Interviewer: What surface does the binder cover?

Designer: A patch of helices and loops on a PIN domain-containing protein from Pseudomonadota, with a hydrophobic middle and a polar, partly charged rim. The structures and outcomes here are all computed, and none has been checked by experiment.

Interviewer: The target sequence is MQNYPNIKLLLDTHVFLWLMNGENELSIKAKEILEQSLIDGSVAISAISLWEISMLHARERILLNQPCLTWIKRSLEAPGITLYPLTPEVTVESTSLPGGFHGDPADRIIVATARVLGIPLITRDQKILDYGKDNYLHCIKA

The starting design, a 64-residue minibinder, is MPRKLTPEEEMLVAPLLKILGVDPDSPEAEFAKRFVAKFGENGNPSAQNPEVFKMFLKAWKKRQ

How do they meet?

Designer: On the binder's third helix, F56 sits among target L19, M20, L38, A78, P79 and I81, with A59 and W60 nearby. From the second helix, F39 meets target M20. Binder K38, E51 and K58 form salt bridges with target E77, K31 and E35, respectively.

Interviewer: Each step modifies the baseline, the best design so far. What does N44F/R63K do?

Designer: It is predicted to weaken binding. In the binder's loop, F44 gains contact with target M20, W71, R74 and S75, but on the third helix K63 loses arginine's hydrogen bond to the target's L38 backbone. The added surface apparently doesn't cover the losses.

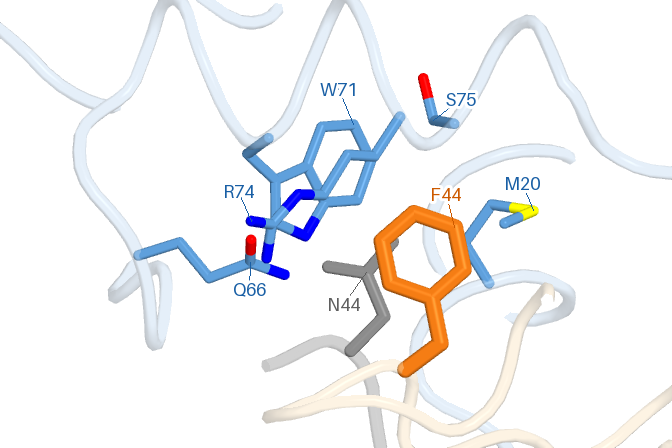
N44F with target M20, Q66, W71, R74 and S75; close-ups show old side chains in gray, new ones in orange and target residues in blue. In every panel, a dashed line is a polar contact in that particular model; a bond that most other predictions lack is treated as absent in the text.

Interviewer: And P45G/S46A, both in that loop?

Designer: The modelled interaction gets stronger, making this the baseline. Where serine only grazed the target, A46 rests against its M20 and forms a backbone-to-backbone hydrogen bond with it. Binder N44 also gains hydrogen bonds to target Q66 and the W71 backbone. Trading rigid proline for glycine may let the loop settle closer.

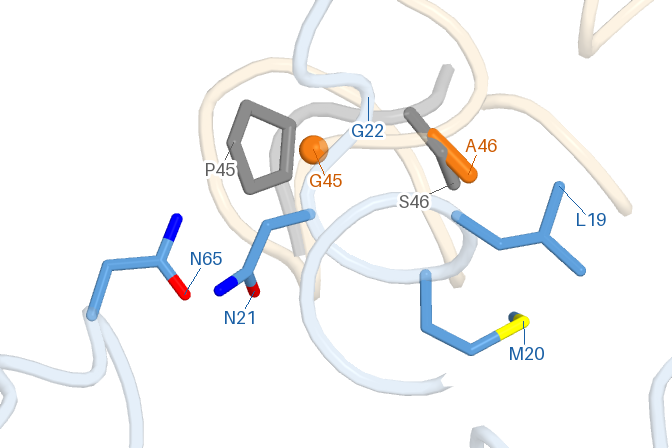
S46A and P45G with target L19, M20, N21, G22 and N65.

Interviewer: What about F39V/W60F?

Designer: Binding is predicted to weaken sharply, and no reliable arrangement of the complex emerges. Binder F39 lay against target M20, R74 and A78, and W60 against target P79. Shrinking both probably removes too much hydrophobic support.

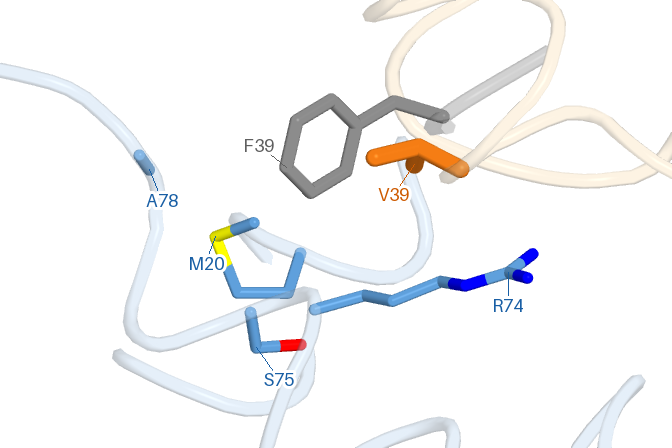
F39V with target M20, R74, S75 and A78.

Interviewer: How does V22I/K54R fare?

Designer: It is predicted to strengthen binding, and both swaps are kept. On the third helix, R54 forms a salt bridge with target E35 that lysine did not, plausibly through arginine's longer reach. Binder loop position 22 stays off the target, and N44 loses its bond to target Q66.

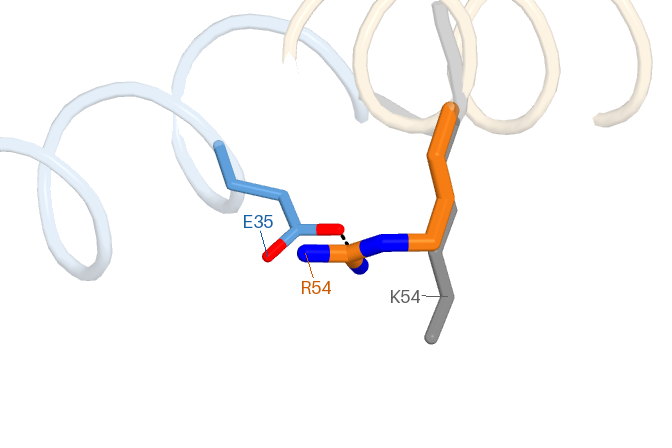
K54R with target E35.

Interviewer: And F31Y/K58R?

Designer: The modelled interaction gets weaker. Binder R58 retains the salt bridge to target E35, but Y31, on the second helix, loses phenylalanine's contact with target P79. Binder F39 and A46 also slip off target M20. The added hydroxyl may disturb this hydrophobic region.

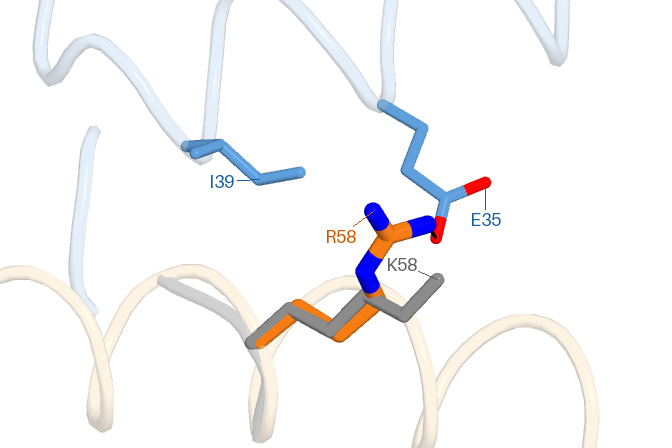
K58R with target E35 and I39.

Interviewer: What happens with E41A/Q48K in the loop?

Designer: This pair is predicted to strengthen binding and joins the baseline. Binder position 41 gives up a salt bridge with target R74, but alanine touches target Q66 and hydrogen-bonds through its backbone to target N65. Binder K48 newly bonds to the target's N21 backbone and touches its G22. Close fit may matter more here than an exposed charge pair.

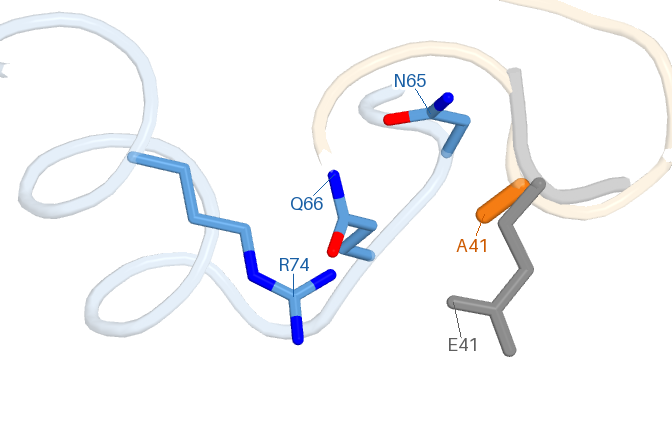
E41A with target N65, Q66 and R74.

Interviewer: And P15A/F39H?

Designer: Predicted binding is essentially unchanged, so the baseline stays. Binder position 15, on the first helix, is off the interface. H39 keeps target A78 but loses M20 and R74, while binder N44 picks up target M20. Another flat ring seems tolerable at 39.

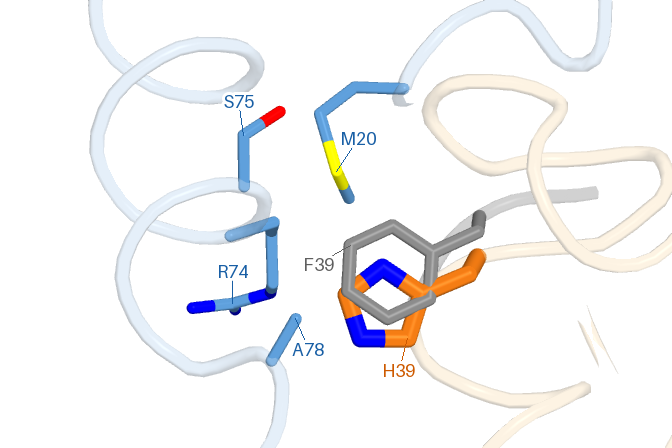
F39H with target M20, R74, S75 and A78.

Interviewer: What comes of A37W/G45L?

Designer: A much weaker modelled interaction. On the second helix, W37 merely brushes target R74, as alanine did. Binder L45 gains little, while its neighbour A46 loses its hold on target M20 and R54 loses its salt bridge. A side chain at 45 may distort the loop.

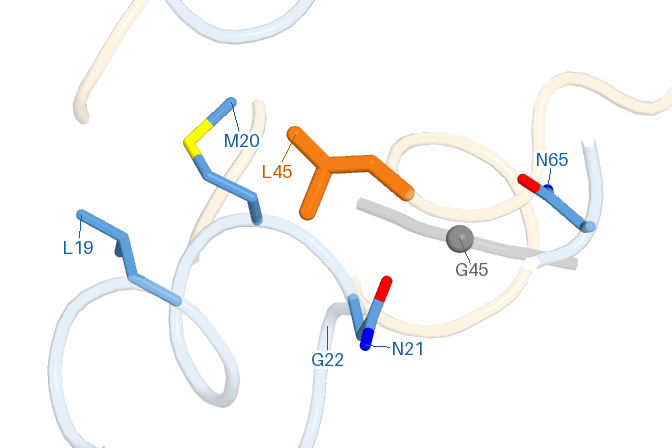
G45L with target L19, M20, N21, G22 and N65.

Interviewer: What about F56M/K62I on the third helix?

Designer: It is predicted to weaken binding. Binder M56 keeps target L19, A78 and P79 but loses M20, L38 and I81, although I62 now leans on target I39. A slender methionine probably fills the patch less well than a broad ring.

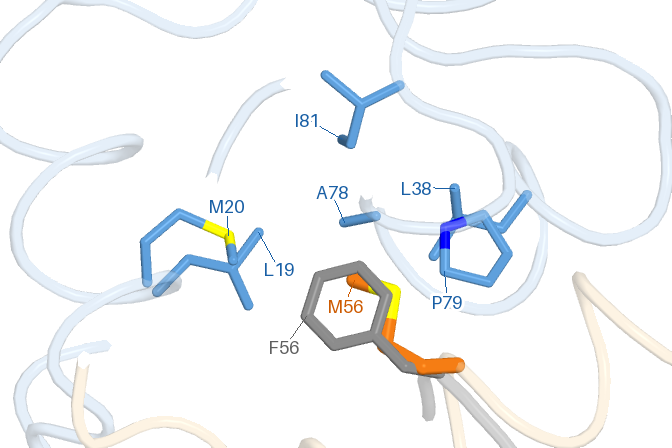
F56M with target L19, M20, L38, A78, P79 and I81.

Interviewer: And G40F/A59L?

Designer: The modelled interaction gets far weaker. In the binder's loop, F40 finds no lasting partner. L59 trades target P79 for I39, binder F31 also leaves that proline, and binder K38 loses its salt bridge. Extra bulk may wedge the surfaces apart.

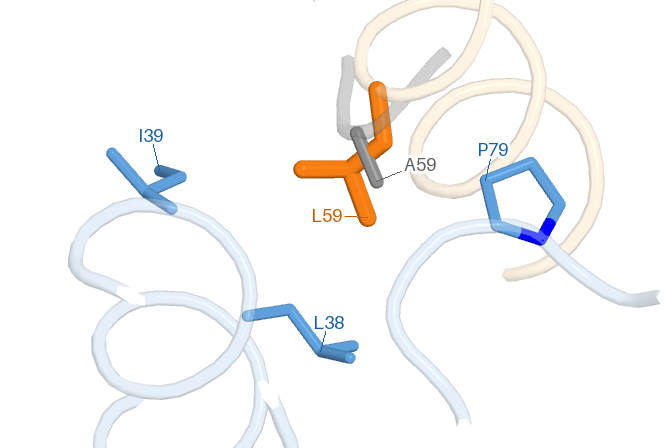
A59L with target L38, I39 and P79.

Interviewer: How does G45Y/R63T turn out?

Designer: It is predicted to weaken binding greatly. Binder Y45 gains a hydrogen bond to the target's M20 backbone, but short T63 loses the one to the L38 backbone. Either that loss or strain from replacing the loop glycine could be responsible.

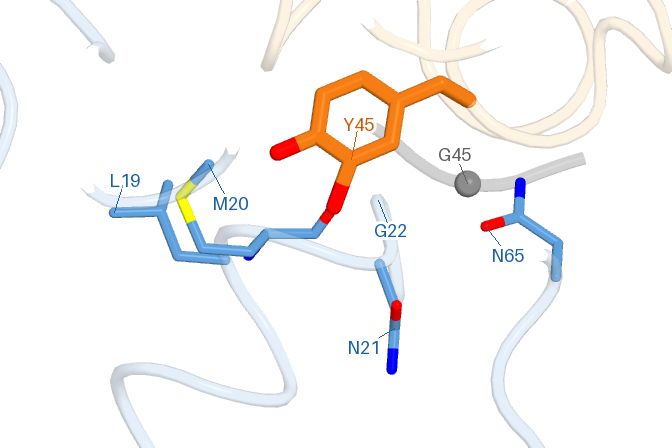
G45Y with target L19, M20, N21, G22 and N65.

Interviewer: And F56I/R63Q?

Designer: Predicted binding weakens steeply. Of the whole hydrophobic patch, binder I56 reaches only target P79. Q63 touches the same proline but lacks arginine's hydrogen bond. Being hydrophobic is apparently not enough at 56 without the right shape.

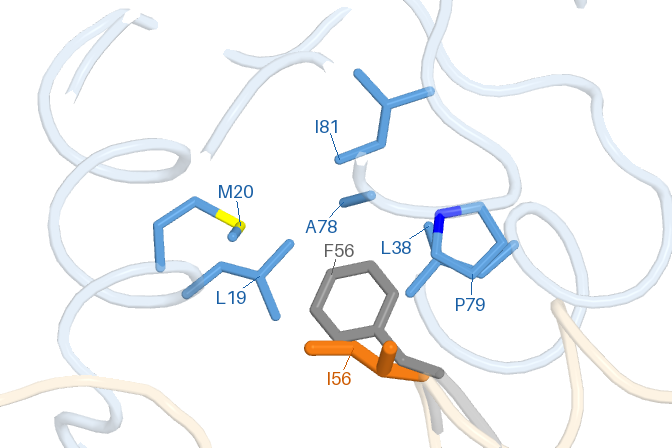
F56I with target L19, M20, L38, A78, P79 and I81.

Interviewer: What does A59F/K62E do?

Designer: The modelled interaction becomes much weaker. Binder F59 leaves target L38 to lie over G41, P79 and G80, while binder F31 and W60 lose that proline and F56 loses target M20. E62, like lysine, only skims target I39. The new ring seems to crowd out its neighbours.

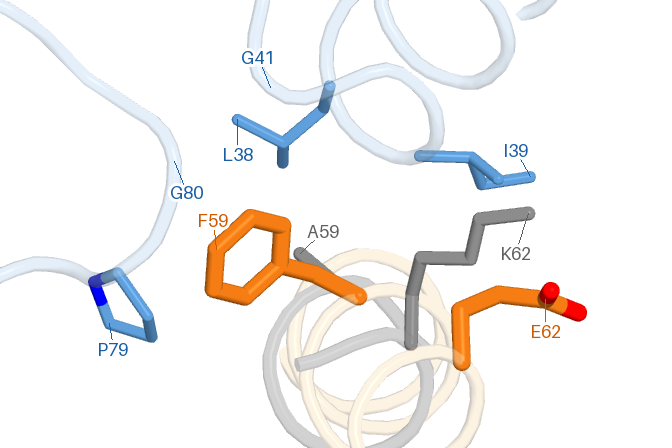
A59F and K62E with target L38, I39, G41, P79 and G80.

Interviewer: And A46F/W60S?

Designer: That is predicted to weaken binding severely. Binder F46 still touches target M20, but the backbone bond shifts to binder G45, and F39 loses that methionine. S60 offers target P79 far less surface than tryptophan, and binder R63 loses its hydrogen bond. Both size changes could disturb the fit.

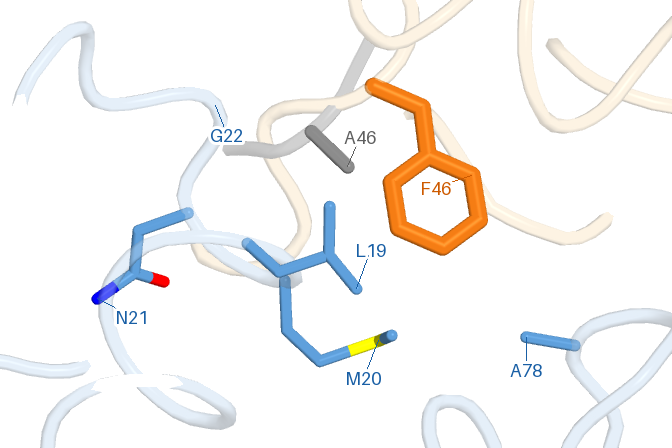
A46F with target L19, M20, N21, G22 and A78.

Interviewer: What about M11K/P15A on the first helix?

Designer: The modelled interaction gets stronger, and this becomes the baseline. Neither position contacts the target, though binder N44 regains its bond to target Q66 and E51 rests against target K31. Contacts don't explain how; replacing a helical proline might steady the fold, but P15A brought no gain alongside F39H.

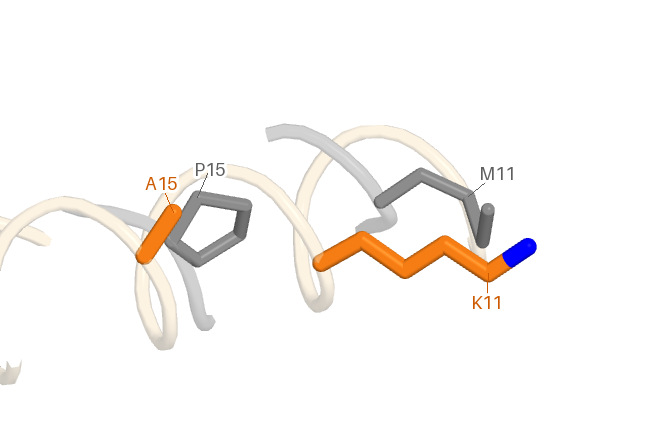
M11K and P15A, with no target residue close enough to draw.

Interviewer: And N44D/A59Q?

Designer: Binding is predicted to weaken. Binder N44 hydrogen-bonded to target Q66, S75 and the W71 backbone, whereas D44 moves to target N65. Aspartate lacks the amide's ability to donate hydrogen bonds, which may explain that. Binder Q59 adds target I39, but F31 loses target P79.

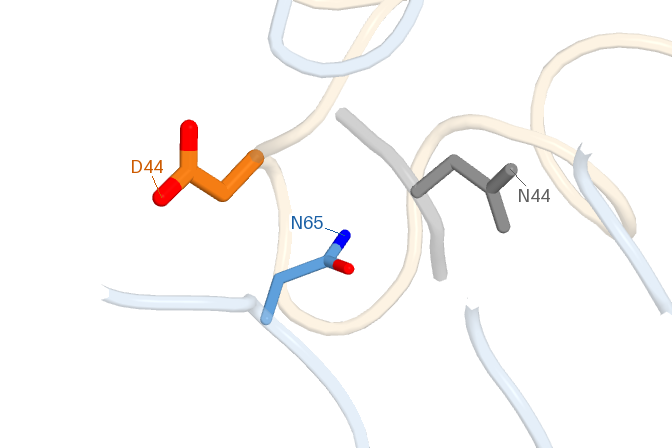
N44D with target N65, with the old binder laid onto the new pose.

Interviewer: How does F39L/F56Y fare?

Designer: It is predicted to weaken binding drastically, leaving the binder's placement uncertain. Both phenylalanines touched target M20 and A78. Leucine removes a ring and tyrosine brings a hydroxyl to a hydrophobic patch, so either could be the cause.

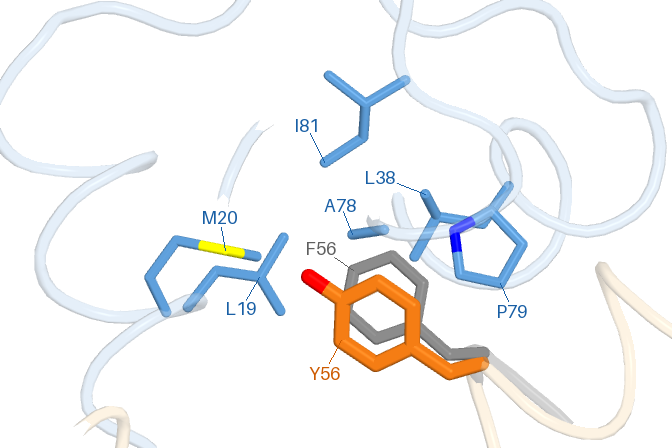
F56Y with target L19, M20, L38, A78, P79 and I81.

Interviewer: And A37E/F56H?

Designer: The modelled interaction is far weaker. Binder E37 only grazes target R74. H56 gains a hydrogen bond to the target's P79 backbone but loses L19 and I81. A smaller, polar ring probably suits this greasy site poorly.

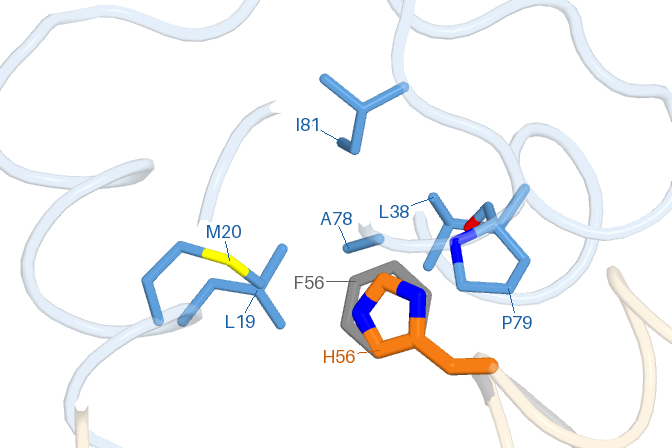
F56H with target L19, M20, L38, A78, P79 and I81.

Interviewer: What about N44I/R63Q?

Designer: Predicted binding weakens substantially. Binder I44 loses asparagine's hydrogen bonds and just brushes target N21, while Q63 loses arginine's bonds to the target's L38 and G41 backbones. Both sites seem to need well-placed donors.

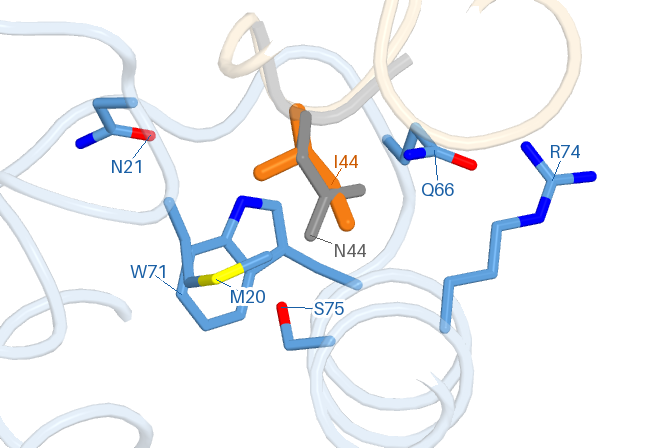
N44I with target M20, N21, Q66, W71, R74 and S75.

Interviewer: Which design is best overall?

Designer: The one carrying M11K/P15A/V22I/E41A/P45G/S46A/Q48K/K54R. It is predicted to bind far more strongly than the start, with a confidently modelled interface. Its sequence is MPRKLTPEEEKLVAALLKILGIDPDSPEAEFAKRFVAKFGANGNGAAKNPEVFRMFLKAWKKRQ

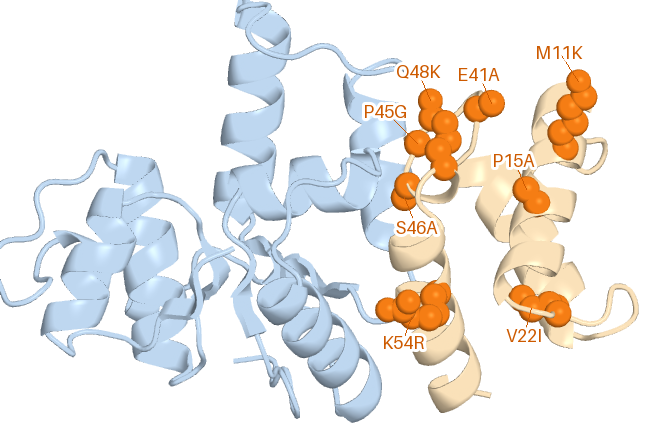
The final complex, with the target pale blue, the binder pale orange and side chains that differ from the start as orange spheres.

Interviewer: So what does this target want from a binder?

Designer: Swaps came in pairs, so individual credit is inferred. The predictions favor phenylalanine at binder 56 on the hydrophobic patch, a flat ring at 39, and F31, W60 and a small A59 around target P79. In the binder's loop, they favor compact A41, G45 and A46, with the last bonded to target M20, plus asparagine at 44 for hydrogen bonding. At the rim, they favor binder R54 and K58 facing target E35, binder K38 and E51 pairing with target E77 and K31, and binder R63 reaching the target's backbone. They disfavor bulk at binder 45, 46 or 59, smaller or more polar residues at 56, and giving up the donors at 44 and 63.